The target is a phage tail terminator protein from Microbacterium, or possibly one domain of it. The site combines helical surface with neighbouring loops, and an 83-residue minibinder is modelled against it.

Target sequence: MNDDQLTDRLCELLGLVPTFVWETDPDAVIPPGSVEIFYGAIPPEADRAIGVRVYGISSDNENTVRGRRAQLRTRGRRGSKNDADQIASTARTFLTGIVRRNGISSITDPSFSLLGDDGNGRQERTDNFTVILDNLEAFS

Starting binder sequence: MSNLEKFIELLAKFFRAKSDEEKISYLQEIFNNFFINGRYKLSREELKKVREVIEEKKKKHPGDEYKQEGAKKMIKLIDRKLQ

Initially, the binder's helix 2 covers a hydrophobic patch that includes target Leu16, Phe94 and Ile98, while its helix 4 lies along the target loop from Val17 to Phe20. All structures and effects here come from computation, and none is measured experimentally. Each mutant is made from, and compared with, the parent sequence, meaning the best design so far. Mutations are always in the binder.

## Mutant 1: K73F

Binder Lys73, in helix 4, hydrogen-bonds to the backbone of target Gly15 and Phe20 and lies against Gly15 through Pro18. With phenylalanine here, predicted binding is greatly reduced. The mutant has no reliable placement on the target, probably because an aromatic ring cannot replace the amine as a donor to backbone carbonyls.

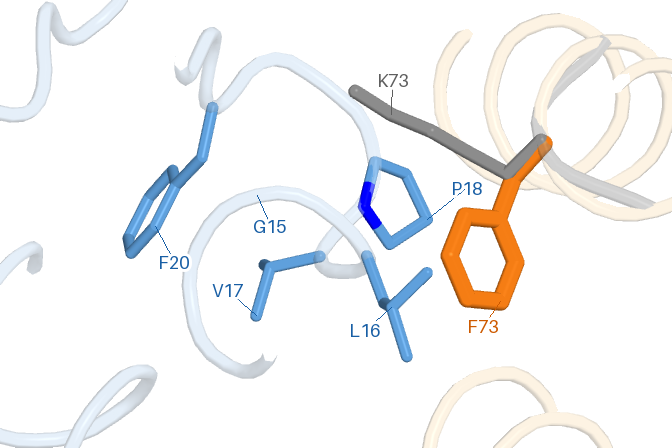
K73F overlaid on the parent pose near target Gly15 to Pro18 and Phe20, with the old side chain gray, the new one orange and target residues blue. Dashes in these pictures mark polar contacts in a single prediction; the text counts only contacts that most of the models share.

## Mutant 2: E69Q, G70Q, K73M

In helix 4, Glu69 rests on target Pro18 and Thr19, Gly70 grazes Pro18, and Lys73 bonds to the target backbone. This mutant is expected to be a much weaker binder, and its position is uncertain. Methionine resembles lysine in shape but lacks the amine, a plausible cause, although the other mutations may contribute.

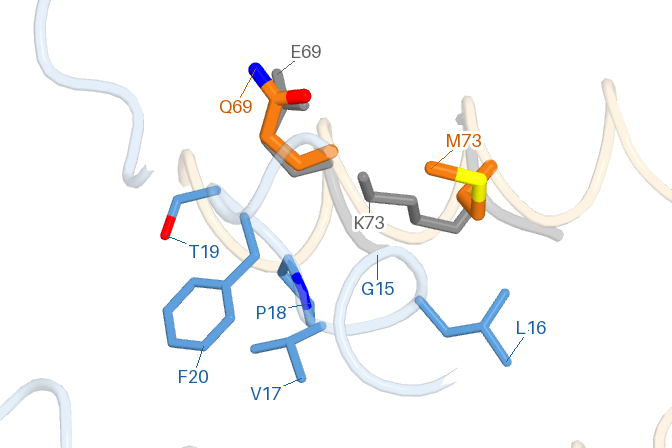
K73M and E69Q overlaid on the parent pose, beside target Gly15 to Phe20.

## Mutant 3: F31W, E65L, E69Q

Phe31, in helix 2, sits against target Leu16 and Phe94. Both glutamates touch target Thr19, and Glu69 also meets Pro18. The combination is expected to hurt considerably. No dependable complex emerges; tryptophan may be too bulky for the patch, but its effect cannot be separated from the loss of two charges.

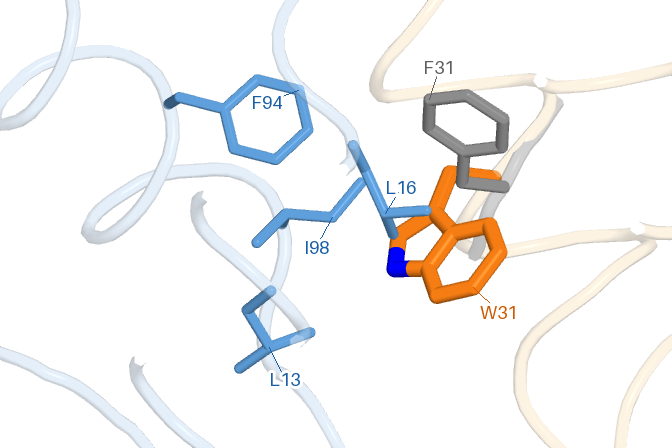
F31W overlaid on the parent pose, among target Leu13, Leu16, Phe94 and Ile98.

## Mutant 4: I36L, G70V

Ile36, at the end of helix 2, contacts target Leu13, Leu16 and Ile98, while Gly70 only brushes Pro18. Predicted binding is sharply reduced, with no convincing docked arrangement. Leucine branches differently from isoleucine, and valine adds bulk where there was no side chain, so either could disturb a close fit.

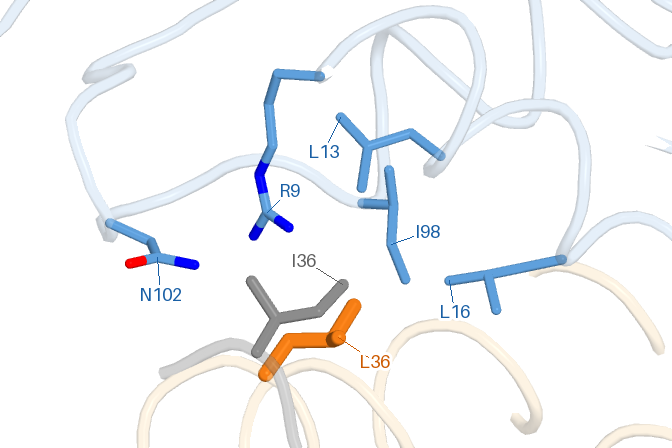
I36L overlaid on the parent pose, near target Leu13, Leu16 and Ile98.

## Mutant 5: Q28Y, F31M

Gln28, in helix 2, hydrogen-bonds to the backbone of target Thr93 and Phe94 and touches Phe94, Gly97 and Ile98. Phe31 covers target Leu16 and Phe94. The pair is expected to give a weaker binder, and its docking is unresolved. Tyrosine may crowd the target helix, or flexible methionine may fill the patch less well than a ring.

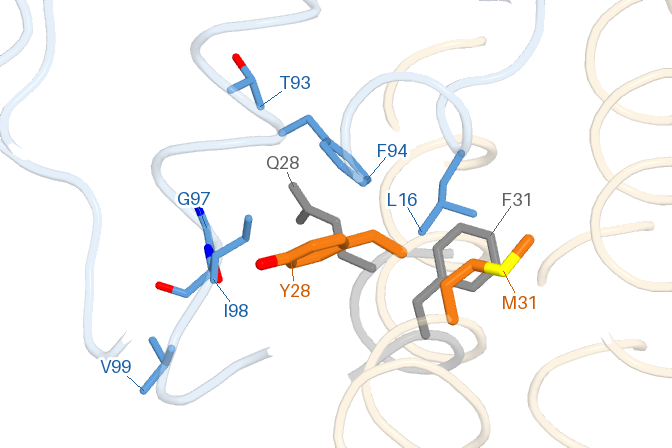
Q28Y and F31M with target Leu16, Thr93, Phe94, Gly97 and Ile98.

## Mutant 6: F31E

Here Phe31 alone changes, at its contact with target Leu16 and Phe94. Glutamate is expected to hurt badly. The binder finds no settled position, likely because burying a carboxylate among hydrophobic side chains strips away its water without supplying a partner.

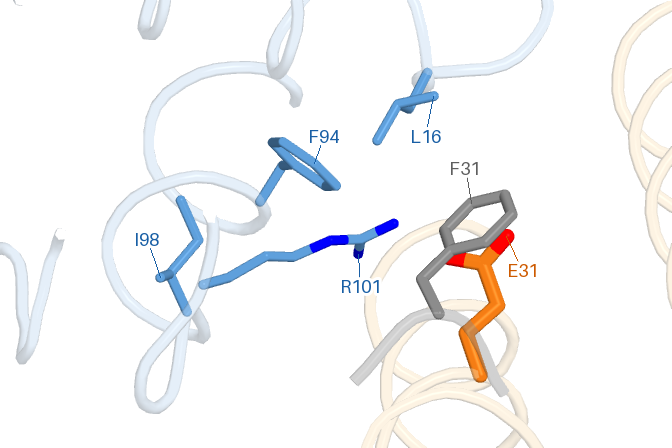
F31E with target Leu16, Phe94, Ile98 and Arg101.

## Mutant 7: L27Q, N32L, Y66M

Leu27 in helix 2 and Tyr66 in helix 4 both touch target Pro18. Asn32, in helix 2, bonds to the backbone of target Gly97 and Ile98 and leans on Ile98. Predicted binding is reduced, and the geometry is uncertain. Altering both of these proline contacts could be responsible, but no mutation is isolated.

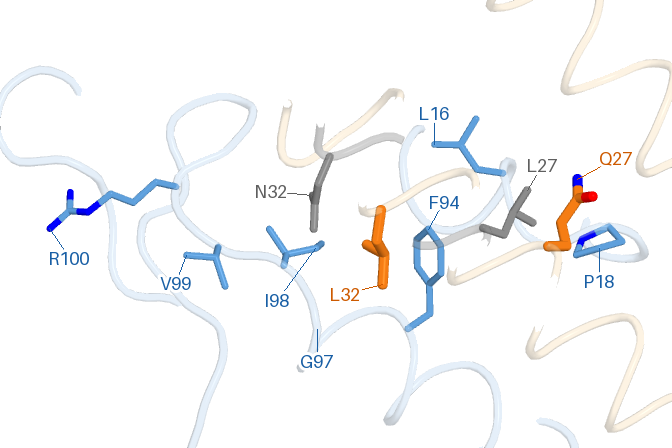
N32L and L27Q near target Pro18, Phe94, Gly97 and Ile98.

## Mutant 8: N37R, E69W

Asn37, in the loop after helix 2, touches target Arg101 and bonds to its backbone. Glu69 lies on target Pro18 and Thr19. A far weaker binder is expected, with no trustworthy pose. The new arginine might repel Arg101, or tryptophan might not fit against the target loop.

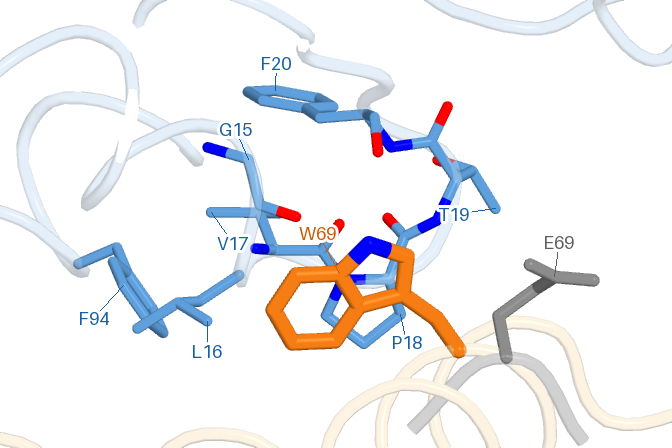
E69W overlaid on the parent pose, beside target Gly15 to Phe20.

## Mutant 9: Q28F, N37W, E69L

Gln28 bonds to the target backbone at Thr93 and Phe94, Asn37 does so at Arg101, and Glu69 touches Pro18 and Thr19. These replacements are expected to hurt, and the binder cannot be placed reliably. Large hydrophobic groups may fit poorly at these positions, though the individual effects are unknown.

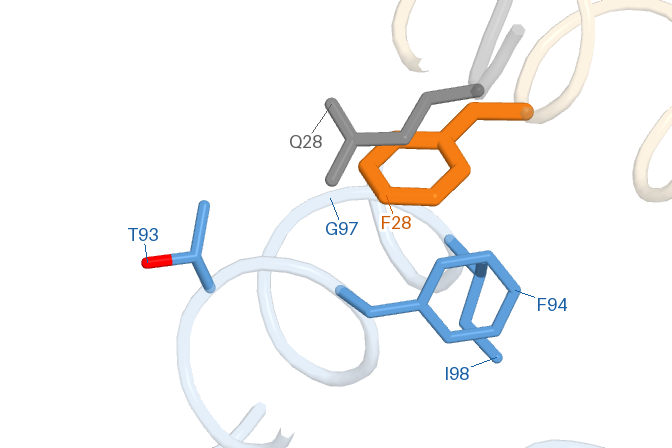
Q28F with target Thr93, Phe94, Gly97 and Ile98.

## Mutant 10: N32A, N37R, K73Y

All three original residues bond to the target backbone: Asn32 at Gly97 and Ile98, Asn37 at Arg101, and Lys73 at Gly15 and Phe20. Predicted binding is strongly reduced, leaving the arrangement undefined. Losing the lysine is a likely cause, given the result of K73F alone.

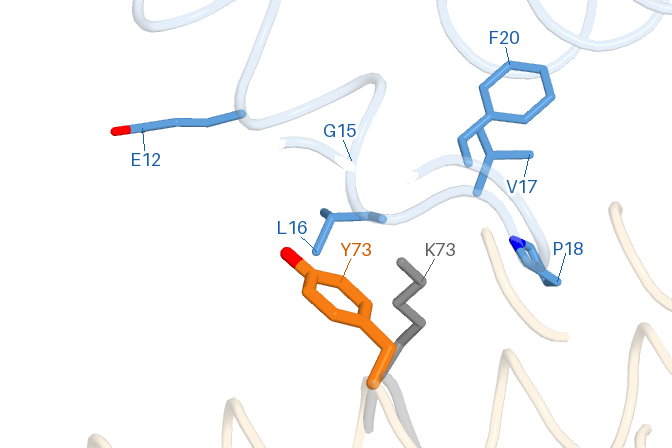
K73Y overlaid on the parent pose, near target Gly15 to Pro18 and Phe20.

## Mutant 11: N32A

This mutant changes only Asn32, which bonds to the backbone of target Gly97 and Ile98 and rests on Ile98. Predicted binding is greatly improved. Ala32 touches target Arg101, and binder Gln28 loses its contact with Ile98. The contacts do not fully explain the gain; a small, helix-favoring residue may let helix 2 sit more comfortably. The loss in mutant 10 therefore seems to come from its other mutations. N32A enters the parent sequence.

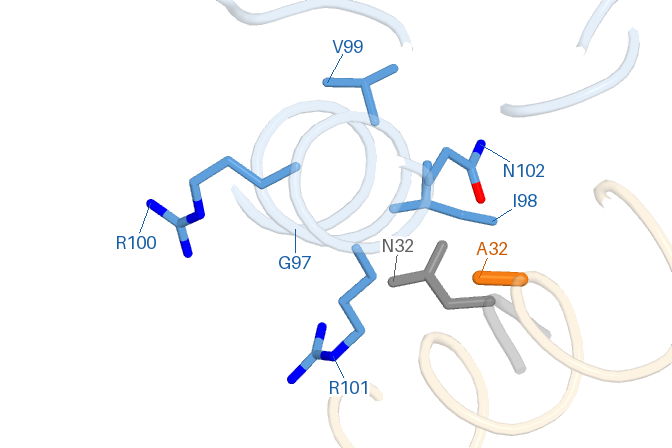
N32A beside target Gly97 to Asn102.

## Mutant 12: E29K, I36Q, N37S

In the updated parent sequence, Glu29 of helix 2 skims target Arg101, Ile36 touches Ile98, and Asn37 meets Asn102 and bonds to its backbone. The mutant is expected to be a much weaker binder. Gln36 contacts Arg101, while Lys29 and Ser37 have no lasting partners. Binder Ile24 gains target Pro18 and Thr93, but Gln28 loses its bond to Thr93. Lost hydrophobic packing, lost hydrogen bonds and a positive charge near Arg101 could each contribute.

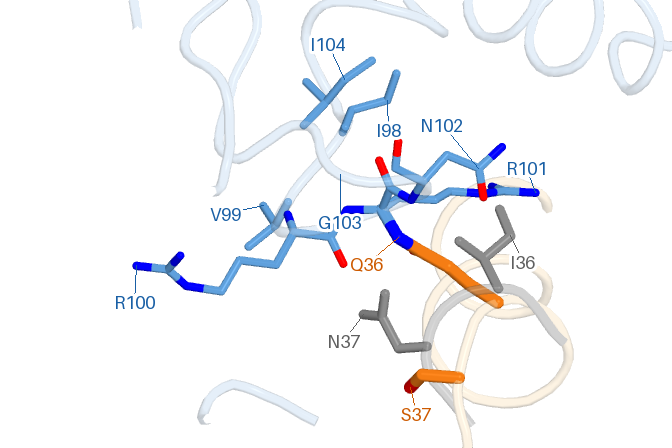
I36Q and N37S beside target Ile98 to Ile104.

## Mutant 13: K73V, L77W

Lys73 bonds to target Gly15 and Phe20 and runs along Leu16 to Pro18. Leu77, further along helix 4, scarcely reaches Leu16. Together the mutations are expected to hurt severely, and no clear binding mode remains. Valine cannot make the lysine's hydrogen bonds, which fits the earlier losses at this position, though tryptophan may add crowding.

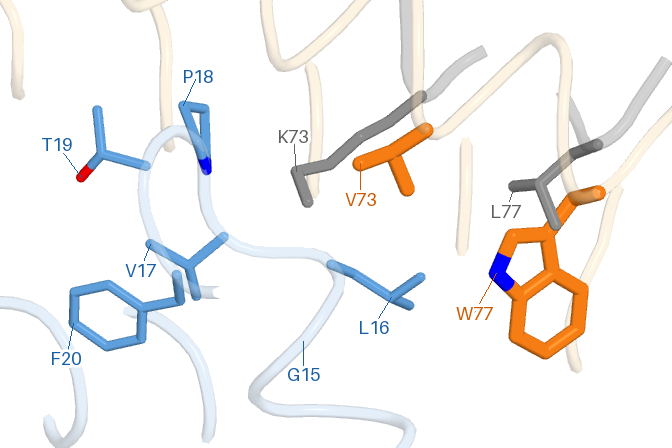
K73V and L77W beside target Gly15 to Phe20.

## Mutant 14: E29N, F31E

Glu29 has only a glancing contact with target Arg101, whereas Phe31 sits on Leu16 and Phe94. Predicted binding is reduced by a wide margin, without a credible docked structure. F31E alone had a similar effect, so a charge in the hydrophobic patch is the likelier cause.

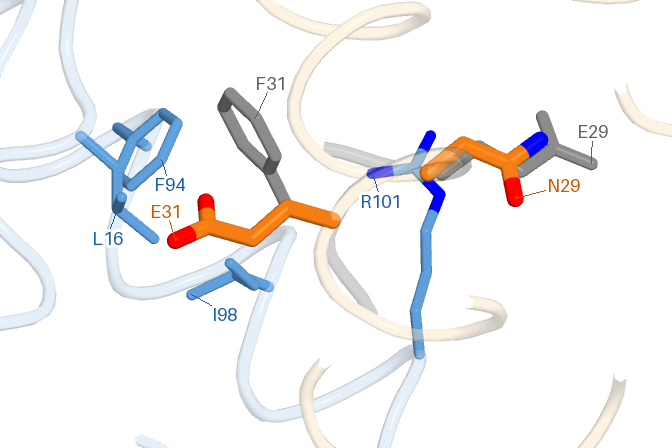
F31E and E29N overlaid on the parent pose, near target Leu16, Phe94, Ile98 and Arg101.

## Mutant 15: M1P, Q28I

Met1, at the binder's N-terminus, has no persistent target contact. Gln28 bonds to the backbone of target Thr93 and Phe94 and touches Phe94 and Gly97. A stronger binder is expected. Pro1 also stays off the target, while Ile28 spreads over Thr93, Phe94, Gly97, Ile98 and Arg101. Binder Lys73 loses its packing against target Val17 and Pro18.

Isoleucine probably drives the gain, although it is not tested alone. Its compact hydrophobic shape may suit this surface better than glutamine or the aromatic rings in mutants 5 and 9. Both mutations are carried forward.

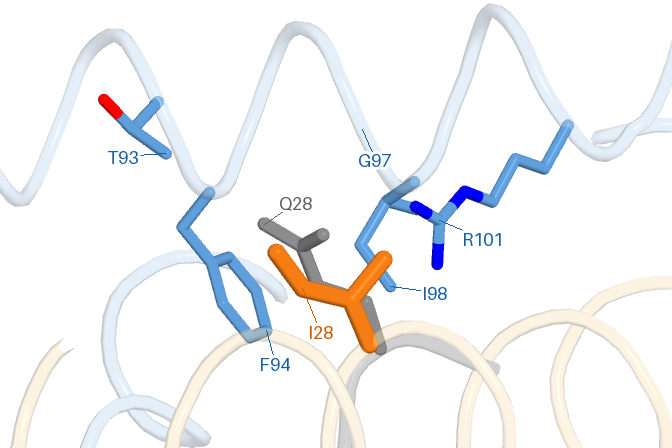
Q28I with target Thr93, Phe94, Gly97, Ile98 and Arg101.

## Mutant 16: I24L, L27Y, E69D

In helix 2, Ile24 touches target Phe94 and Leu27 touches Pro18. Glu69 lies against target Pro18 and Thr19. Predicted binding is improved, and the binder shifts on the target. Leu24 reaches Thr90, Thr93 and Phe94. Tyr27 contacts Leu16, Pro18 and Phe94 and bonds to the Leu16 backbone, while Asp69 bonds to the Thr19 backbone.

Elsewhere, binder Lys73 gains a backbone bond to target Val17, and Asn37 touches Arg101. Binder Ile28 loses Ile98 and Arg101, and Phe31 loses Phe94. The added hydrogen bonds and wider packing at positions 24 and 27 plausibly outweigh these losses, but no single mutation can take the credit. All three join the parent sequence.

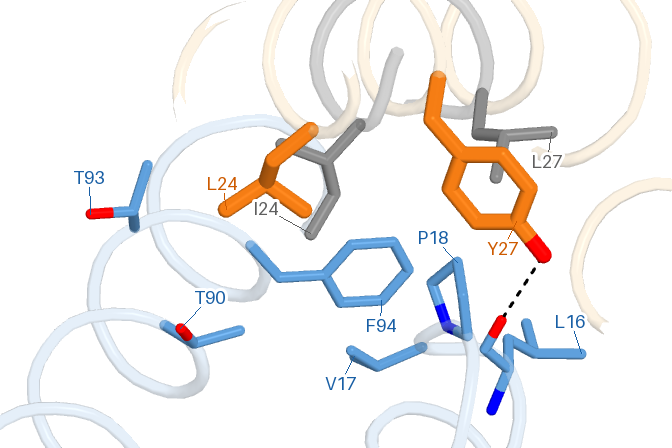
I24L and L27Y with target Leu16, Pro18, Thr90, Thr93 and Phe94.

## Mutant 17: N37D

Asn37 now rests against target Arg101. With aspartate, predicted binding is essentially unchanged. Asp37 only brushes target Asn102 and shows no salt bridge to Arg101, suggesting that this loop position contributes little here. The parent sequence keeps asparagine.

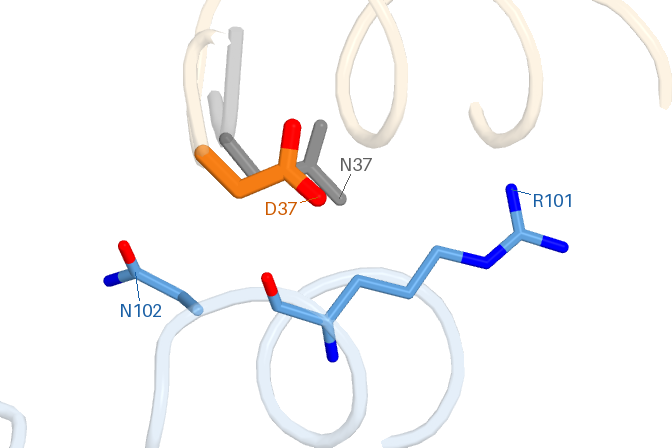
N37D with target Arg101 and Asn102.

## The resulting design

Mutant 16 is the best design overall, carrying M1P, I24L, L27Y, Q28I, N32A and E69D. Its modelled interface is confident, and it is expected to be a much stronger binder than the starting design.

Final binder sequence: PSNLEKFIELLAKFFRAKSDEEKLSYYIEIFANFFINGRYKLSREELKKVREVIEEKKKKHPGDEYKQDGAKKMIKLIDRKLQ

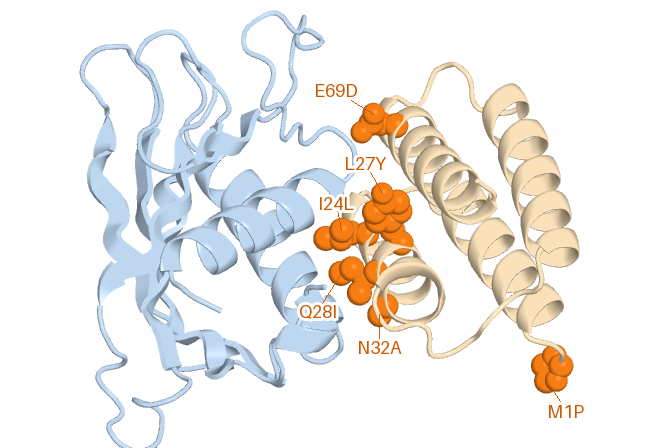
The final complex, with the target pale blue, the binder pale orange and side chains that differ from the start as orange spheres.

## What the predictions favor

On helix 2, the predictions favor hydrophobic side chains of fitting size: Leu24 and Ile28 against target Thr93 and Phe94, Phe31 on target Leu16, and a small Ala32 beside target Ile98. Tyr27 offers both a ring for packing and a hydrogen bond to the target backbone. On helix 4, they favor polar groups that engage the target backbone, with Lys73 bonding to Gly15, Val17 and Phe20, and Asp69 to Thr19. Binder Tyr66 covers target Pro18, Ile36 meets Asn102, and position 37 accepts asparagine or aspartate.

The clearest things to avoid are replacing Lys73 with a hydrophobic residue and placing a negative charge at position 31. Aromatic rings at 28, large hydrophobic groups at 69, any side chain at 70 and replacements of Ile36 also accompany reduced predicted binding, but only in combinations, so those warnings are less certain.